# Refining a nanobody against a Flammeovirga dehydratase

The starting design was a nanobody modelled against 3-hydroxyacyl-ACP dehydratase from Flammeovirga, with its CDR3 loop running along a target strand.

Target sequence: MLQQTDFFQVKELTKEENKFSAQISLNKEHEIFQGHFPGQPVTPGVCMLDIIKELCEQEYQKEVAVSAIKTIKFLSILDPQLQSEVVADVTVLKQENDTMEVKAELKDQEKAYFKFRGTFTDFE

Starting nanobody: QVQLQESGGGLVQAGGSLRLSCAASGSTFGIVGMGWYRQAPGKEREFVAGIFLGGVTQYADSVKGRFTISRDNAKNTVYLQMNSLKPEDTAVYYCAVADQSRGVEITEEYYGYHYWGQGTQVTVSS

Predicted structure:
């Protein structure tokens, strides 16, 4: 969904057996950034989680929904006017028929913005 | 800033039900979690239930199976349906929200809430 509305684009993706790393570019002109804090745009937490979800759906060819959160951290404000190029690192910790436990991070070379550990369940 | 308005408290007999509501207004875009805490006189405030991103819910052991938390995203409102109420459920119930712009960590054991309502009294008679 976010990729289809041009919220972010995947520039490069490297995938190994149980993990992947995606270089992504946020569209700082996207309408989501225009309305949530006048004068200081912030990437919404729901969007950061949805980036991880959409990347997992793409890379593992299934539709999923978050079903459990073990840890979620919002460490730094991700302002796309200041930094639009980030890396999503995702590790699949455990995978069963209809669940996938992952650990994920959004970061740049200097700091982490978002960390997540939780479970996605097959939506279908 | 986020303003919270609780409602739905009252007096009920043991075994009865109540539904609490908490409407959030103001700068609500950054809300990543909403929940309920309660405090009986002379006791510490304790976690009751929370609802987080993606609709993920968590409950204190003492209320599992009896209470249900839900959220109406369009109204920025969280609800707590309380069934099979017991005298020990008597407390002031506080709505709380976590805002990502304030720096937040949410784990299974910790809930970093930043804004609190004024509370609504729930009294369960035996």
């Amino acid at each position: 969904m976010l990729q289809q509305t041009d919220f972010f684009q995947v520039k490069e993706l490297t995938k190994e057996e149980n993990k992947f790393s995606a270089q992504i570019s946020l569209n700082k002109e996207h309408e989501i950034f225009q309305g949530h804090f006048p004068g200081q745009p912030v990437t919404p937490g729901v969007c950061m989680l949805d980036i991880i979800k959409e990347l997992c759906e793409q890379e593992y060819q299934k539709e999923v929904a978050v079903s459990a959160i073990k840890t979620i951290k919002f460490l730094s404000i991700l302002d796309p006017q200041l930094q639009s190029e980030v890396v999503a690192d995702v590790t699949v910790l455990k995978q069963e028929n209809d669940t996938m436990e992952v650990k994920a991070e959004l970061k740049d070379q200097e700091k982490a913005y978002f960390k997540f550990r939780g479970t996605f369940t097959d939506f279908e | 800033q986020v303003q919270l308005q609780e409602s739905g408290g009252g007096l009920v007999q043991a075994g009865g039900s109540l539904r609490l509501s908490c409407a959030a207004s103001g700068s609500t875009f950054g809300i990543v979690g909403m929940g309920w805490y309660r405090q009986a006189p002379g006791k510490e405030r304790e976690f009751v239930a929370g609802i987080f991103l993606g609709g993920v819910t968590q409950y204190a052991d003492s209320v599992k199976g009896r209470f249900t938390i839900s959220r109406d995203n369009a109204k920025n409102t969280v609800y707590l349906q309380m069934n099979s109420l017991k005298p020990e459920d008597t407390a002031v119930y506080y709505c709380a929200v976590a805002d990502q712009s304030r720096g937040v960590e949410i784990t299974e054991e910790y809930y970093g809430y930043h804004y609190w309502g004024q509370g609504t009294q729930v009294t369960v008679s035996s």

Residues are numbered sequentially along each chain, not by an antibody scheme. In CDR3, Val104, Ile106 and Glu108 paired through backbone hydrogen bonds with target Phe74, Ile72 and Lys70, respectively. In CDR2, Leu53 lay against target Val46 and Leu49, while Val56 covered target Val66 to Ile69. From CDR1, Phe29 and Val32 met target Pro44 and Phe74.

All structures and outcomes here are computed predictions, untested in the laboratory.

## 1. Q58H

Binder Gln58, in CDR2, had no stable contact with the target. Predicted affinity was essentially unchanged with histidine, and the substitution was not kept. His58 only grazed target Ile69, apparently too lightly to matter.

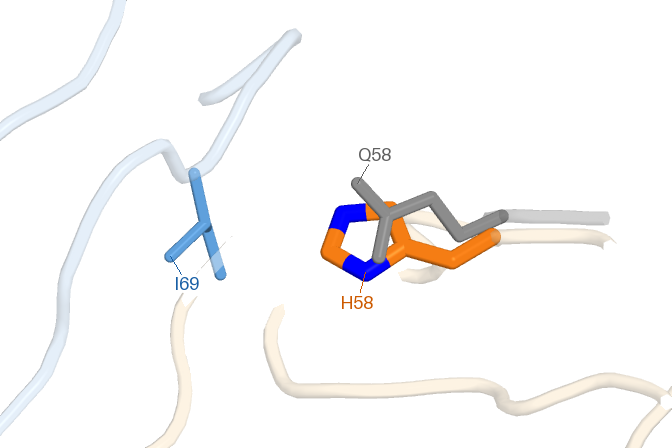
Q58H beside target Ile69, with the old side chain gray, the new one orange and the target blue. In every panel, a dashed line is a polar contact in that particular model; the discussion ignores those that don't recur across predictions.

## 2. F52V+G55R

In CDR2, Phe52 brushed target Ile69, and Gly55 had no regular partner. Predicted affinity rose sharply, making this mutant the working design.

Val52 settled against target Ile69, while Arg55 formed a salt bridge with target Asp50 and leaned on Val66. Binder Val56 lost target Ser67. Charge pairing, a better fit for the compact valine, or both could explain the gain.

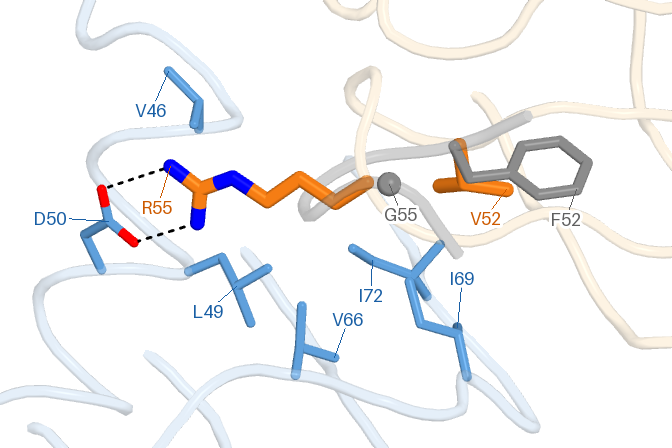
F52V+G55R with target Asp50, Val66, Ile69 and their neighbours.

## 3. V56I+V104I

Binder Val56 touched target Val66, Ala68 and Ile69, and Val104 sat against target Phe74. The mutant was predicted to bind much more weakly and was discarded.

Ile56 traded target Ala68 for Ser67, whereas Ile104 kept the same contacts. One or both sites may lack room for an extra carbon.

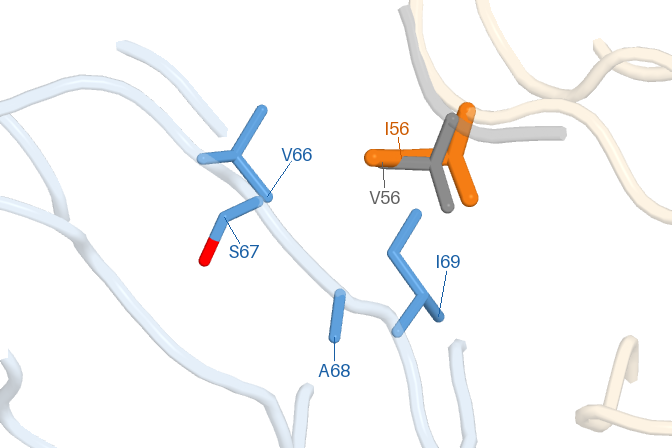
V56I against target Val66, Ser67, Ala68 and Ile69.

## 4. Q58H

In the working design, Gln58 now hydrogen-bonded to the backbone of target Ile69. Predicted affinity rose with histidine, which was carried forward.

His58 kept that bond and also rested against Ile69, although binder Thr107 lost target Thr71. The same substitution had been neutral earlier, so F52V+G55R probably positioned the loop where the ring could help.

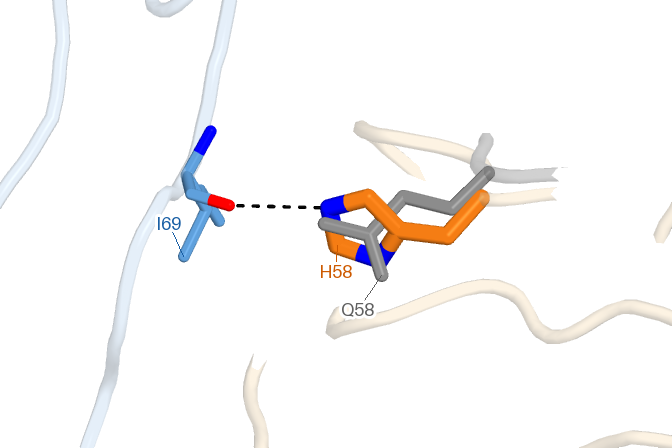
Q58H next to target Ile69.

## 5. G33F+Q100F

Gly33, in CDR1, made no lasting contact. Gln100, in CDR3, hydrogen-bonded to the backbone of target Thr43 and Gly45 and touched Pro44 and Phe74. Predicted affinity fell steeply, and the working design stood.

Phe33 found no partner, and Phe100 kept the packing without the hydrogen bonds. Losing the amide was a likely cost, though bulk at position 33 may also have hurt.

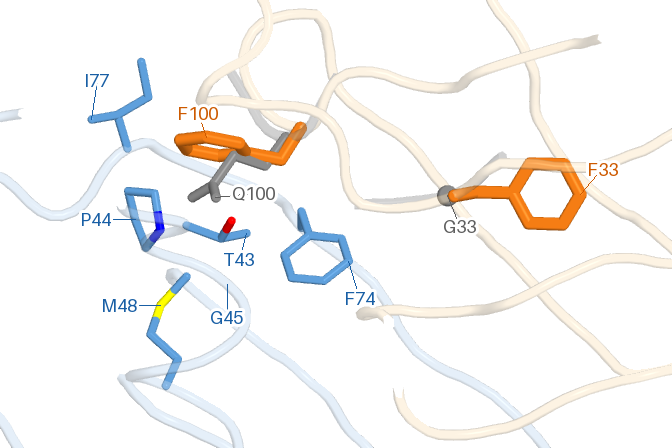
G33F+Q100F with target residues including Thr43, Pro44, Gly45 and Phe74.

## 6. V52L+L53F

Binder Val52 met target Ile69, while Leu53 nestled among target Gly45, Val46, Leu49 and Phe74. Much weaker binding was predicted, so neither substitution was kept.

Leu52 still met Ile69, and Phe53 additionally reached target Ile69 and Ile72. However, binder Arg55 lost target Val66, and Ser101 lost target Ile77. The larger side chains may have gained contacts by displacing their neighbours.

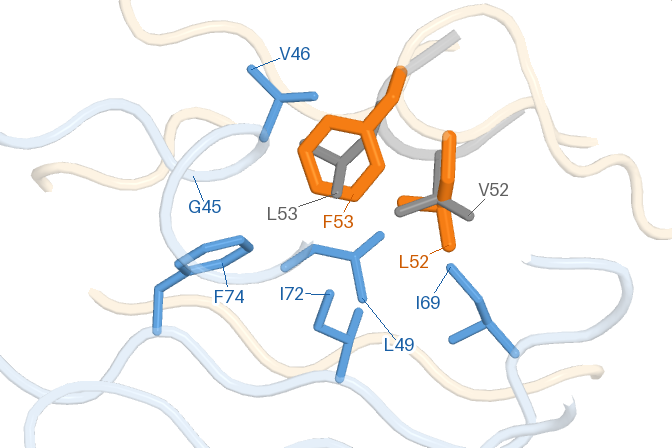
V52L+L53F amid target Gly45, Val46, Leu49, Ile69, Ile72 and Phe74.

## 7. V56P+S101A

Binder Val56 covered target Val66, Ala68 and Ile69, and Ser101, in CDR3, touched target Ile77. A large fall in predicted affinity ruled this mutant out.

Pro56 made no stable contact, and Ala101 only skimmed Ile77. The binder lost the Arg55 salt bridge, the His58 hydrogen bond and the contact of Ile106 with target Ile72. Val52 and Leu53 now reached Ile72, and Glu105 formed a salt bridge with target Lys73, but these did not compensate. Proline's constrained backbone probably reshaped CDR2.

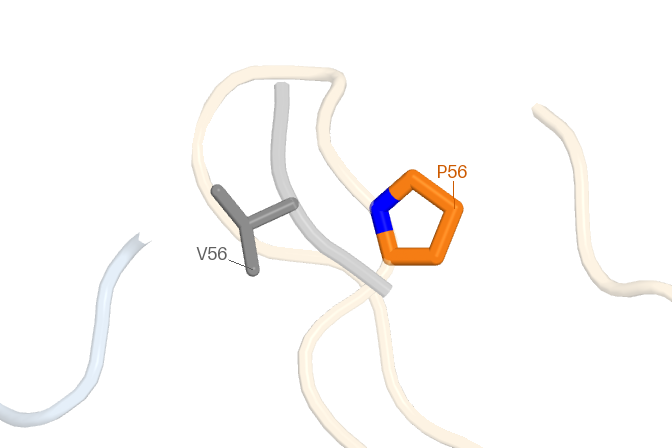
V56P, with the old binder overlaid on the new pose and no target residue near enough to draw.

## 8. V56P+G103L

Binder Val56, on the target strand, was changed together with Gly103, a CDR3 residue that grazed target Phe74. This mutant too was predicted to bind far more weakly and was dropped.

Leu103 reached target Leu75, but Pro56 disengaged. His58 lost its hydrogen bond, and Arg55 exchanged its salt bridge for a bond to the backbone of target Val66. The recurring pattern suggests proline was responsible, although it was never tried alone.

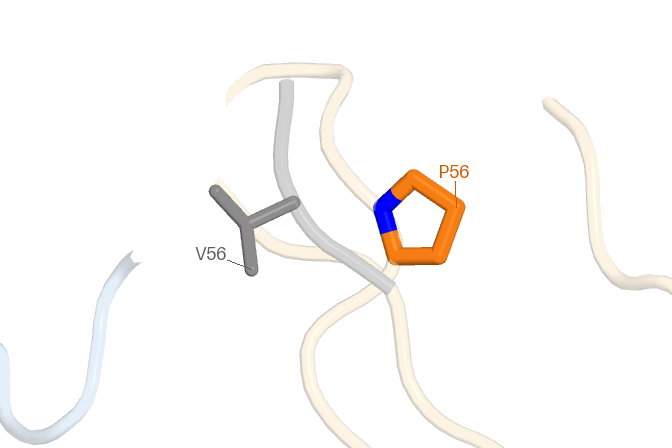
V56P, with the old binder superimposed on the new pose and the target too distant to draw.

## 9. V52M+G103M

Binder Val52 rested on target Ile69, and Gly103 lay at the edge of target Phe74. With methionines, predicted affinity fell markedly, leaving the working design unchanged.

Met52 extended to target Ile72, while Met103 only brushed target Phe74 and Leu75. Arg55 lost target Asp50 and Val66, and Leu53 lost target Gly45. A longer residue at 52 may have pushed CDR2 out of place.

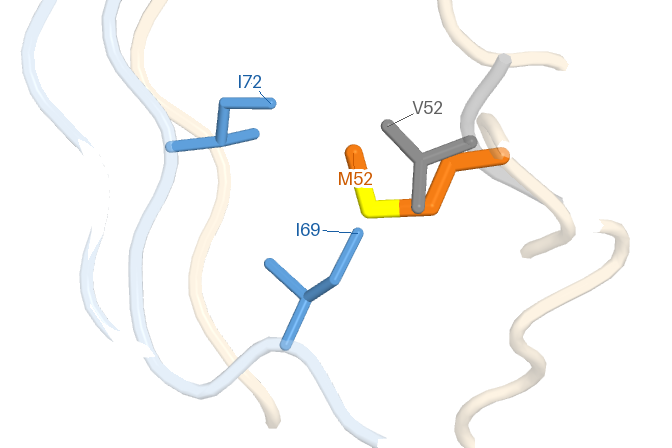
V52M beside target Ile69 and Ile72.

## 10. Q100H+E105R

Binder Gln100 bonded to the backbone of target Thr43 and Gly45, and Glu105 lay along target Lys73. The mutant was predicted to bind more weakly and was set aside.

His100 retained only target Phe74, while Arg105 stayed against Lys73. Lost hydrogen bonds and adjacent positive charges are both plausible causes.

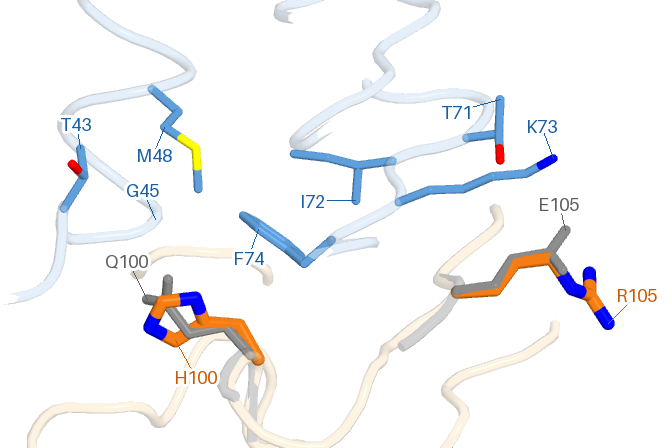
Q100H+E105R with target residues including Thr43, Gly45, Lys73 and Phe74.

## 11. V52F+V56F

Both binder valines touched target Ile69, with Val56 also covering target Val66 and Ala68. Predicted affinity fell a long way, so the valines stayed.

Phe52 added target Ile72 and Phe74, and Phe56 swapped target Ala68 for Leu49. Arg55 lost target Val66, and His58 lost its hydrogen bond, again suggesting crowding in CDR2.

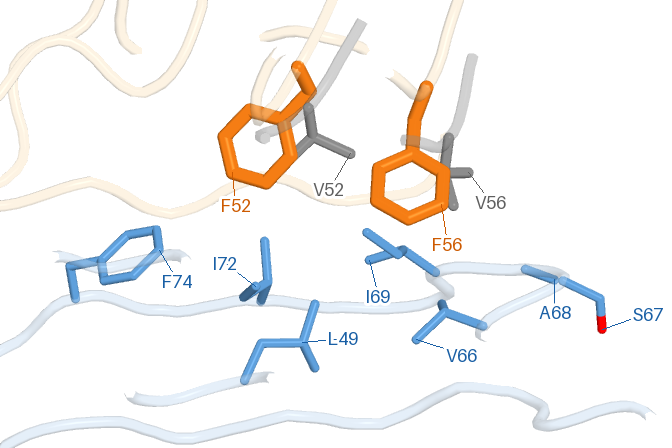
V52F+V56F near target Leu49, Val66, Ala68, Ile69, Ile72 and Phe74.

## 12. E105D+E108K

Binder Glu105 and Glu108 lay against target Lys73 and Lys70, respectively. Weaker binding was predicted, and both glutamates were retained.

Asp105 formed a salt bridge with Lys73, and the Ile106 backbone bonded to target Thr71. Lys108 made a backbone hydrogen bond with Lys70 but no longer packed against it. Repulsion between these lysines may have outweighed the gains.

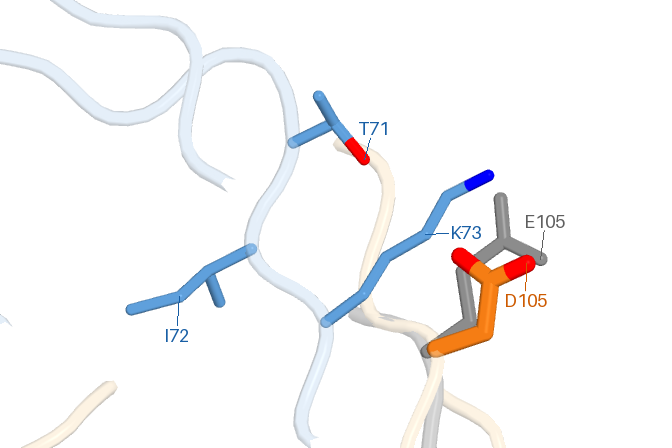
E105D alongside target Thr71, Ile72 and Lys73.

## 13. G103P+Y113V

In CDR3, Gly103 lightly touched target Phe74, and Tyr113 had no consistent target contact. The mutant was predicted to bind more tightly and became the working design.

Pro103 merely skimmed target Phe74 and Leu75, Val113 had no partner, and Ser101 lost target Ile77. These contacts do not explain the gain. Proline may have stiffened the loop, but either substitution could be responsible.

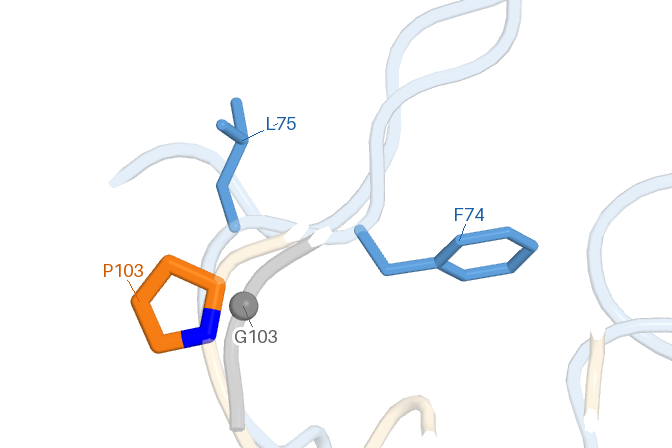
G103P near target Phe74 and Leu75.

## 14. Q100V+V104W

Binder Gln100 bonded to target Thr43 and Gly45, while Val104 paired with target Phe74. Predicted affinity fell heavily, and the mutant was rejected.

Val100 touched only Phe74, and Trp104 added no contacts. Glu105 gained a salt bridge with target Lys73, but Glu108 came away from target Lys70. The missing amide or a shift caused by the bulky tryptophan could account for the fall.

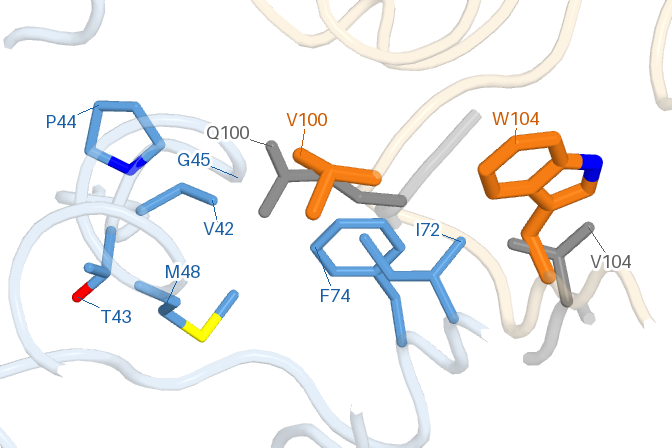
Q100V+V104W with target residues including Thr43, Pro44, Gly45 and Phe74.

## 15. S27V+V104L

Ser27, in CDR1, had no stable partner, and binder Val104 lay against target Phe74. The mutant was predicted to bind far more weakly and was not adopted. It could not be placed reliably on the target, so its contacts offer no explanation.

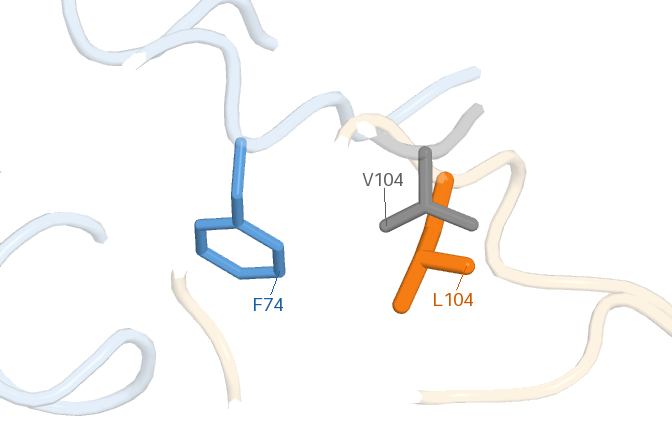
V104L with target Phe74.

## The final design and what the target favors

The best design was mutant 13, carrying F52V+G55R+Q58H+G103P+Y113V. Its interface was modelled with confidence, and it was predicted to bind far more tightly than the starting nanobody.

Final sequence: QVQLQESGGGLVQAGGSLRLSCAASGSTFGIVGMGWYRQAPGKEREFVAGIVLGRVTHYADSVKGRFTISRDNAKNTVYLQMNSLKPEDTAVYYCAVADQSRPVEITEEYYGVHYWGQGTQVTVSS

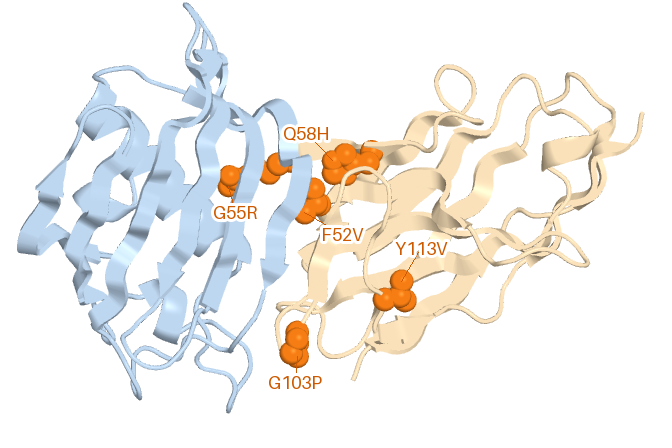
The final complex, with the target pale blue, the binder pale orange and the side chains changed from the start as orange spheres.

The predictions favor a compact CDR2 against the hydrophobic surface around target Val46, Leu49, Val66 and Ile69. That means binder valines at 52 and 56 and leucine at 53, with arginine at 55 to pair with target Asp50 and, in that setting, histidine at 58 against Ile69.

In CDR3, they favor glutamine at 100, whose amide reaches the target backbone, and strand pairing through Val104, Ile106 and Glu108. Glutamates at 105 and 108 suit the target's lysines, and Pro103 and Val113 are favored as a pair.

They disfavor extra bulk at binder positions 52, 53, 56 and 104, proline at 56, loss of the Gln100 amide, and positive charges facing target Lys70 or Lys73. These warnings all come from paired substitutions, so they are strongest where the pattern recurred, at binder positions 52, 56, 100 and 104.